# Nanobody replacements against a DUF4314 protein

The target is a DUF4314 domain-containing protein from Bacillota.

Target sequence: MNGFPSQKEVKKIKEQYPKGTRIELISMNDPYSSIEPGTKGTVENIDDIGTLHMKWDNGRTLGVVPGEDSFKVISKPPEESMKQEQSMGGMSM

Starting nanobody, numbered sequentially: EVQLAESGGGLVEPGGSLRLSCAASGRFLVIEHMGWGRQAPGKQRELVATILKSGLIYYVDSVKGRFTISRDNAKNTVYLQMNSLKPEDTAVYYCNALVEDVGGNSVDSWGQGTQVTVSS

The predicted pose of the binder on its target:
């Protein structure tokens, strides 16, 4: 009895996997068109049903569904939006 | 390019049934999701049911137990069996598909819609 992920759940997924997050695929629940396990890719965006839209290093874009597909996070994007002082070589706060 | 062809809408009495069909055609690598949205007059479009390539199915709460989505992979066709229809189900129903095209691009497509009217 699965409902669509709520807006709160999707927001949490967006916070967990922001654009630029690097992941490594462990497995996909799709025997016909799966991406090879071990393939790395970058999260481009999260859609309204919680699917990670991907740019895989092999050129594919097949999405990843948290809870259905298995993957691990390799790295997160730089925290440039929170580094108000990183550009302060001449402009101290 | 992916084309979506819907059919099966119509006028039905409350408690009645309809079955919607949507066939995807054209050139693509994989269909990632297929499903249905609906838009009632004066309201925003809402997702109704979606089936993922993995077989995971989502329903909006208001249709659970009454509507059943299914898929025929050989025909790239999705169906929506709508039972126990209520006047509140009156809407234009749109087929939706997310596909990876032959160039590896993610494309989100919507059909032209089919009218479902449930009148007392």
């Amino acid at each position: 009895m699965n409902g669509f992920p709520s807006q709160k759940e999707v927001k949490k997924i967006k916070e967990q996997y922001p654009k630029g997050t690097r992941i490594e695929l462990i497995s996909m629940n799709d025997p016909y068109s799966s991406i090879e396990p071990g393939t790395k890719g970058t999260v481009e965006n999260i859609d309204d049903i919680g699917t990670l839209h991907m740019k895989w290093d092999n050129g594919r874009t097949l999405g990843v569904v948290p809870g259905e597909d298995s993957f691990k996070v390799i790295s997160k994007p730089p925290e440039e939006s929170m580094k108000q002082e990183q550009s302060m070589g001449g402009m101290s706060m | 390019e992916v084309q979506l062809a819907e059919s099966g809408g119509g006028l039905v009495e409350p408690g009645g049934s309809l079955r919607l069909s949507c066939a995807a055609s054209g050139r693509f690598l994989v269909i990632e999701h297929m499903g249905w949205g609906r838009q009632a007059p004066g309201k925003q479009r809402e997702l109704v049911a979606t089936i993922l390539k993995s077989g995971l199915i989502y329903y909006v709460d208001s249709v659970k137990g009454r509507f059943t989505i299914s898929r025929d992979n050989a025909k790239n066709t999705v169906y929506l069996q709508m039972n126990s229809l209520k006047p509140e189900d009156t809407a234009v129903y749109y087929c939706n598909a997310l596909v990876e095209d032959v160039g590896g691009n993610s494309v989100d497509s919507w059909g032209q819609g089919t009218q479902v009217t449930v009148s007392s």

All structures and binding effects here are computed, not measured, and are presumably reasonable guesses.

## CDR3 and CDR1 near target T61

Q: Would S106F make the starting binder better?

A: Probably not; predicted binding is far worse. Binder S106, in CDR3, only grazes target H53 and T61. The mutant has no reliable placement on the target, perhaps because the ring is too bulky. The starting design remains the parent, the best so far.

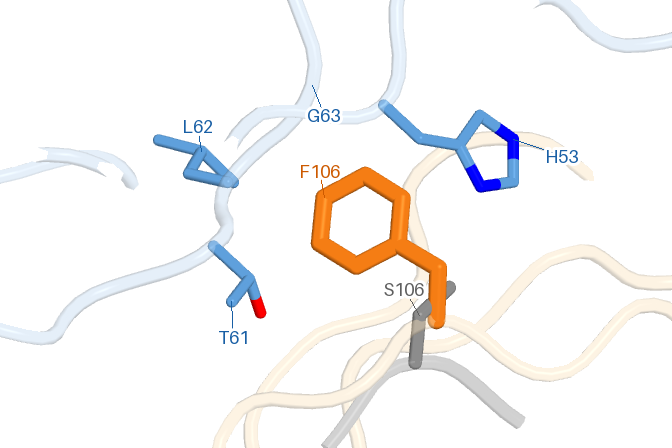
S106F (old side chain gray, new orange) beside target H53, T61, L62 and G63 (blue). Here and below, any dashes link polar atoms that lie close in one sampled model; the text goes by what most predictions agree on, which may be fewer bonds.

Q: Is H33Q with S106L an upgrade over the parent?

A: No, it's a large predicted downgrade. Binder H33, in CDR1, rests against target I49, but the mutant finds no convincing fit. Bulk at 106 may again be responsible, though either replacement could be.

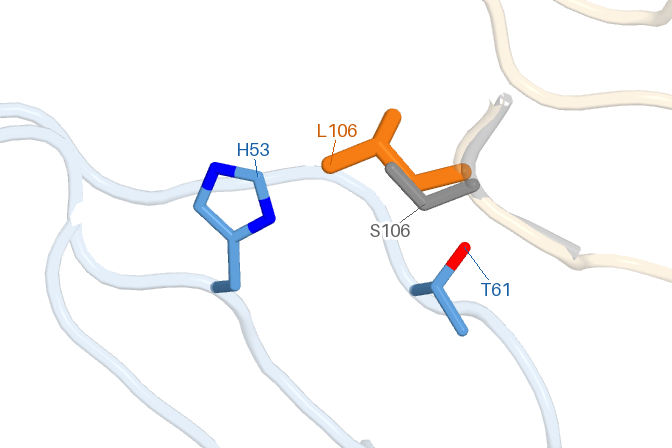
S106L, overlaid on the parent's pose, with target H53 and T61.

Q: Does E32I favour binding or disfavour it?

A: It strongly disfavours predicted binding. Binder E32, in CDR1, lies against target L62 and hydrogen-bonds to the target's G63 backbone. Isoleucine's side chain cannot make that bond, which may explain why the mutant's placement is uncertain.

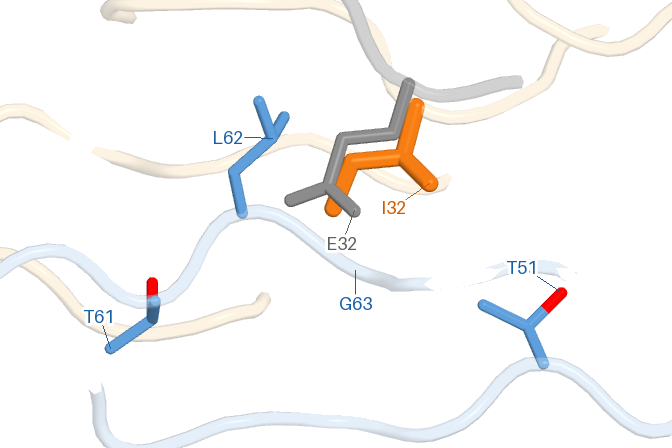
E32I with target T51, T61, L62 and G63.

## CDR2 and its neighbouring loops

Q: How does T50N change affinity?

A: It probably lowers it sharply. Binder T50, in CDR2, sits against target F4, whereas the mutant has no dependable binding position. Asparagine lacks threonine's methyl group and may be too polar beside this ring.

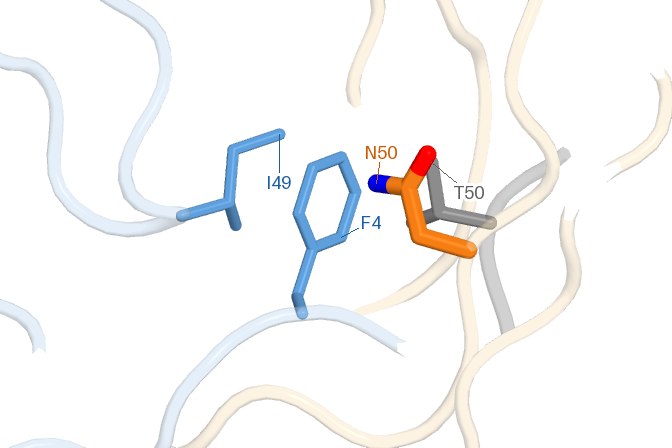
T50N with target F4 and I49.

Q: Is L29R with L56F harmful or helpful to the complex?

A: Very harmful, by prediction. Binder L29 in CDR1 touches target R60, and binder L56 in CDR2 touches target E68. No credible complex emerges. Repulsion between the arginines is plausible, but the replacements cannot be judged separately.

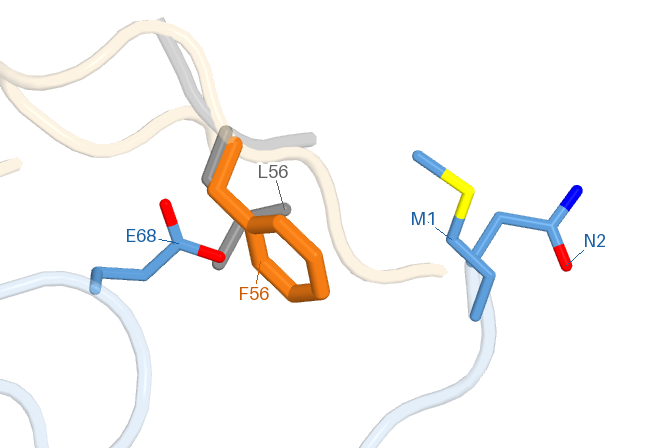
L56F with target M1, N2 and E68.

Q: Is binding gained or reduced with S106G?

A: Predicted binding is reduced. The glycine's backbone hydrogen-bonds to target T61. However, binder K53 loses its salt bridge to target D30, and binder Y58 trades target N2 for I49. Serine may suit CDR3 by being small without glycine's flexibility.

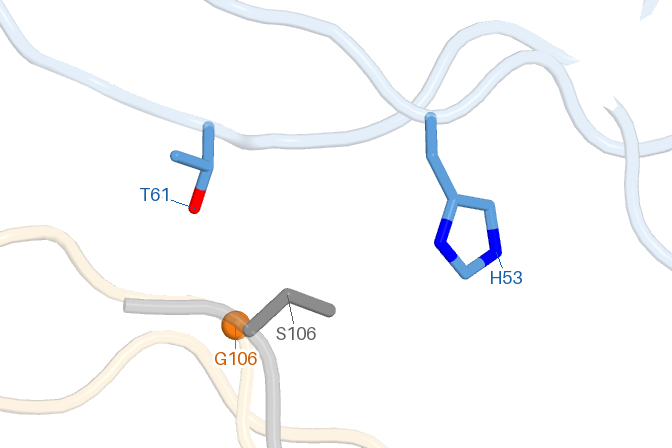
S106G with target H53 and T61.

Q: Would V30I with K53R make the binder better?

A: Probably not; it looks unchanged. Binder I30 touches target L62 as valine did. In CDR2, R53 keeps lysine's contacts with target D30 and L62, adding M28, a salt bridge to D69 and a hydrogen bond to the G63 backbone. These extras bring no apparent gain, so the parent stays.

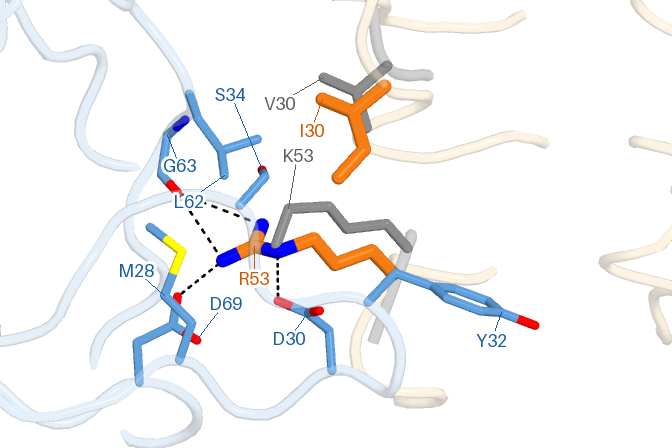
V30I and K53R with target M28, D30, L62, G63 and D69.

Q: Is L52V an upgrade over the parent?

A: No, it's a steep predicted downgrade. Binder L52, in CDR2, makes hydrophobic contact with target V65, and the mutant cannot be placed with confidence. Valine is also nonpolar but may be too short.

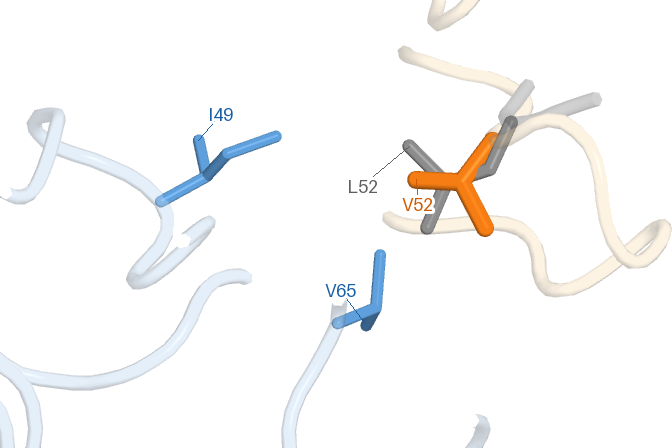
L52V with target I49 and V65.

Q: Does L98V favour binding or disfavour it?

A: It is expected to disfavour it. Binder L98, in CDR3, leans on target H53, while valine keeps no lasting contact. Reach again seems to matter.

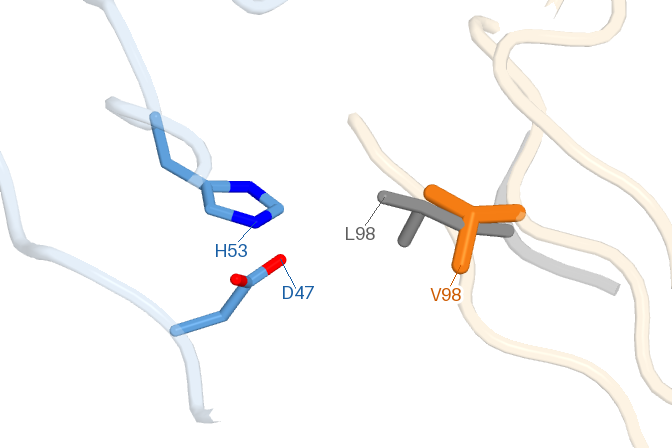
L98V with target D47 and H53.

## CDR2 along target N2 and E68

Q: How does L56N change affinity?

A: It probably lowers it. Asparagine keeps leucine's contact with target E68 and adds a hydrogen bond, but binder K53 loses its bridge to target D30. A new bond at an edge may not repay the cost of shedding water.

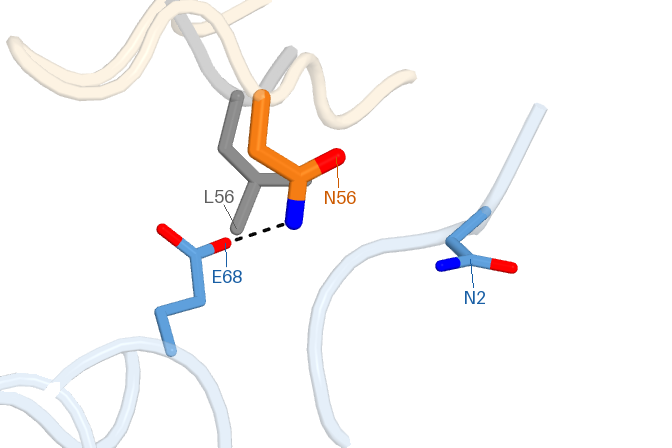
L56N with target N2 and E68.

Q: Is I57Y harmful or helpful to the complex?

A: Harmful, as modelled. Binder I57 only brushes target N2, and tyrosine's backbone now hydrogen-bonds to it. Yet binder S54 loses its hydrogen bond to target E68, and binder Y58 leaves target N2, suggesting that the ring shifts the loop.

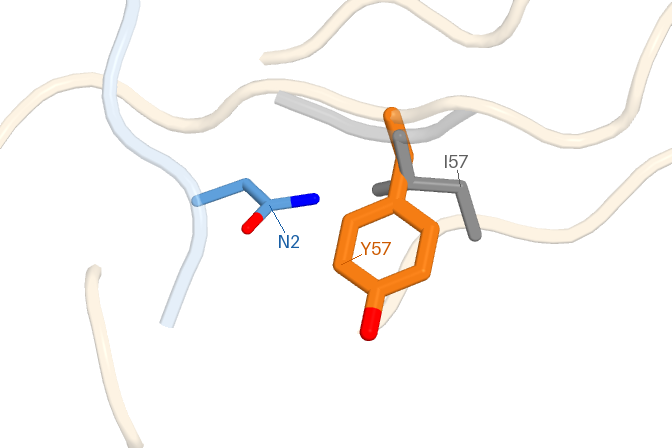
I57Y with target N2.

Q: Is binding gained or reduced with S54E and Y59V?

A: Computed binding is reduced. Binder V59 keeps tyrosine's backbone bond to target N2. Binder E54 still touches target N29, but loses serine's hydrogen bond to target E68 and sits near target D69. Repulsion from this acidic patch is a likely cause, though neither replacement is tested alone.

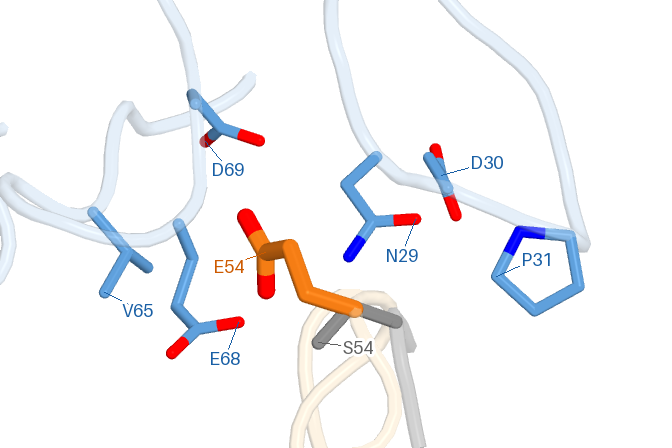
S54E with target N29, D30, E68 and D69.

## CDR3 and CDR1 beside the target's strands

Q: Would V102E with N105P make the binder better?

A: Probably, yes. In CDR3, binder position 102 makes no lasting contact before or after, and 105 still only skims target T61. Nearby, binder E100 gains a hydrogen bond to the target's L62 backbone and binder S106 gains one to target T61, while binder G104 loses its own. Binder K53 switches from target D30 to D69.

Proline may stiffen the loop into a useful shape, but the credit belongs to the pair. This mutant becomes the parent.

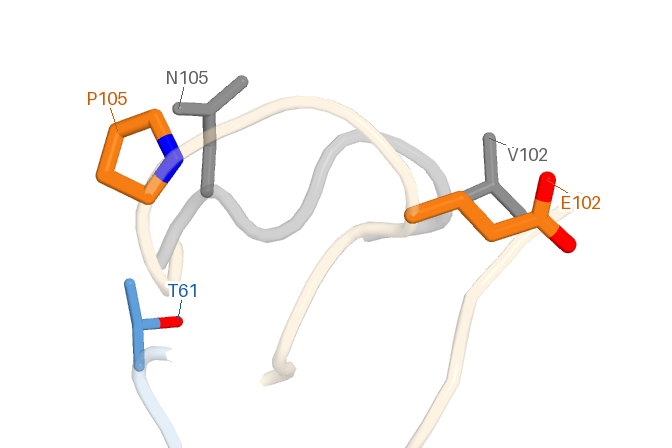
V102E and N105P with target T61.

Q: Is H33R an upgrade over the parent?

A: Yes, it's a predicted upgrade. Arginine keeps histidine's contact with target I49, and adds a salt bridge to target D47 and a hydrogen bond to target T51. Its long stem and charged tip appear to suit this mixed surface. Binder K53 returns from target D69 to D30. H33R is carried forward.

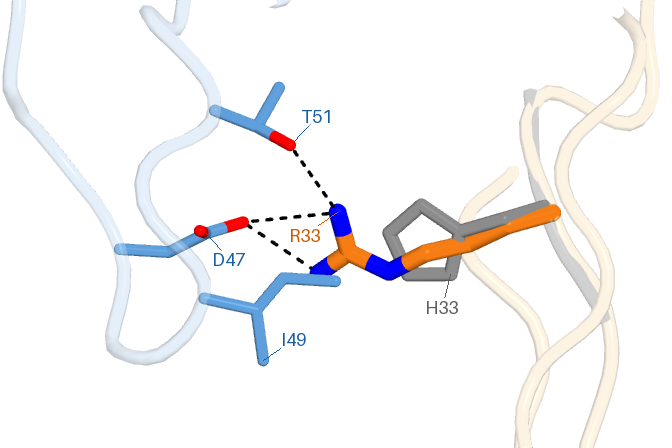
H33R with target D47, I49 and T51.

## CDR2 and CDR1 against the target's loops

Q: Does L56K favour binding or disfavour it?

A: Neither, the prediction suggests. Lysine keeps the contact with target E68, adds a salt bridge to it and reaches target N2. Binder N73 meets target Y32, but binder K64 leaves target M1, and binder K53 swaps target D30 for D69. Gains and losses may cancel, and the parent stays.

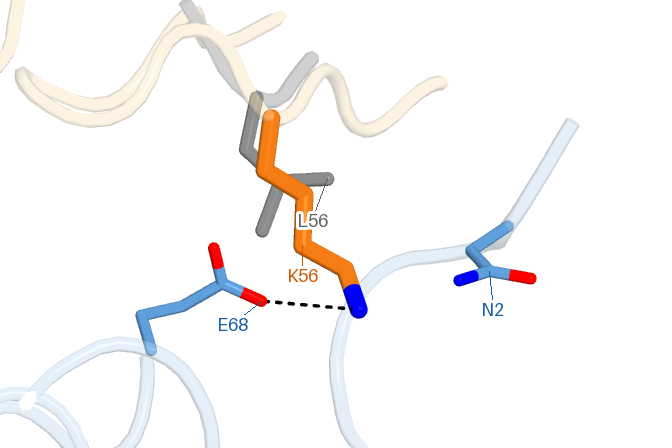
L56K with target N2 and E68.

Q: How does R33F with Y58M change affinity?

A: It probably lowers it greatly, and no trustworthy arrangement results. Phenylalanine cannot reproduce arginine's bonds to target D47 and T51. Methionine removes the binder's Y58 ring, which covers target N2, G3, F4, P5 and I49. Either loss could be responsible.

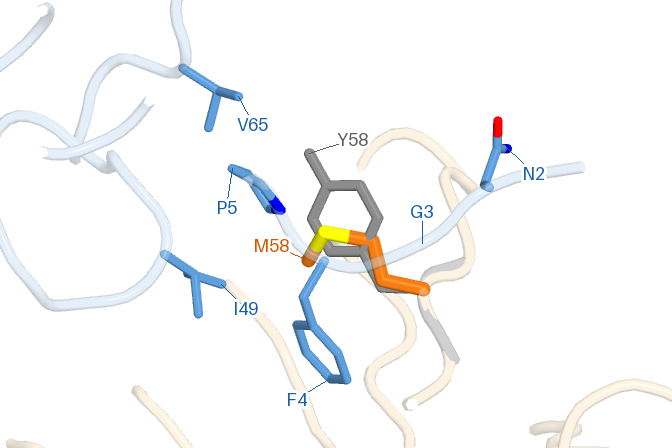
Y58M, overlaid on the parent's pose, with target N2, G3, F4, P5 and I49.

Q: Is E32Q with I57T harmful or helpful to the complex?

A: Neither; it is modelled as roughly neutral, and the parent stays. Binder Q32 preserves the contact with target L62 and the bond to the G63 backbone, while binder T57 still only grazes target N2. Binder K53 moves from target D30 and L62 to M28 and D69, and binder V30 meets target S33. Together with E32I, this suggests that hydrogen bonding matters more than charge at 32.

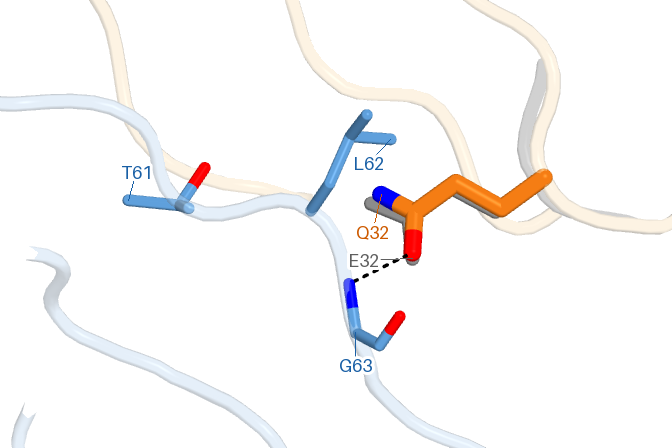
E32Q with target T61, L62 and G63.

Q: Is binding gained or reduced with L52T?

A: Predicted binding is greatly reduced. Leucine's contact with target V65 gives way to an uncertain placement. Threonine, like valine, is short and branches near the backbone, so length and shape seem to matter more than polarity alone.

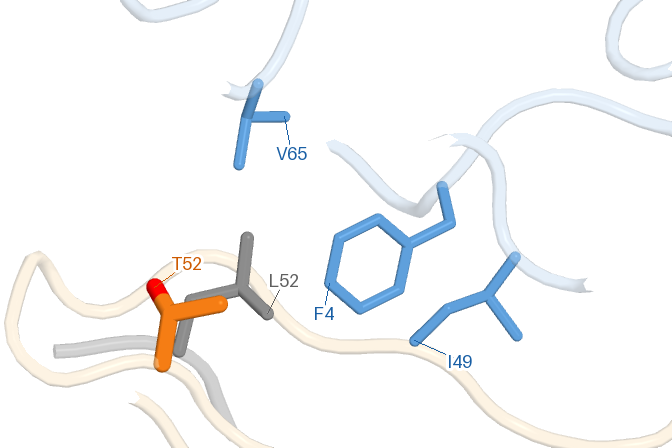
L52T with target F4, I49 and V65.

## What the target wants

The best design carries H33R, V102E and N105P. It is predicted to bind far better than the start, with moderate confidence in its interface.

Final sequence: EVQLAESGGGLVEPGGSLRLSCAASGRFLVIERMGWGRQAPGKQRELVATILKSGLIYYVDSVKGRFTISRDNAKNTVYLQMNSLKPEDTAVYYCNALVEDEGGPSVDSWGQGTQVTVSS

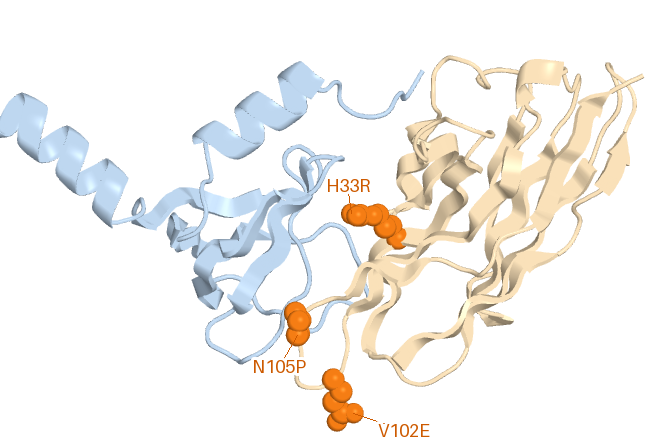
The final complex, with the target pale blue, the binder pale orange and changed side chains as orange spheres.

The predictions favor arginine at binder 33, spanning target D47, I49 and T51, and glutamate or glutamine at binder 32 for the target's G63 backbone. They favor leucine at binder 52 and 98, against target V65 and H53, and threonine at binder 50 beside target F4. Binder Y58 covers the target's N-terminal loop, though its importance is never isolated.

Near the target's acidic D30, E68 and D69, they favor lysine or arginine at binder 53, serine at 54, and leucine or lysine at 56. In CDR3, they favor E102 and P105 together, with E100 and S106 bonding along target R60 to L62.

They argue against bulk or glycine at binder 106, shortened leucines at 52 and 98, isoleucine at 32, asparagine at 50 or 56, tyrosine at 57, and probably negative charge at 54. Extra contacts alone do not reliably improve predicted binding.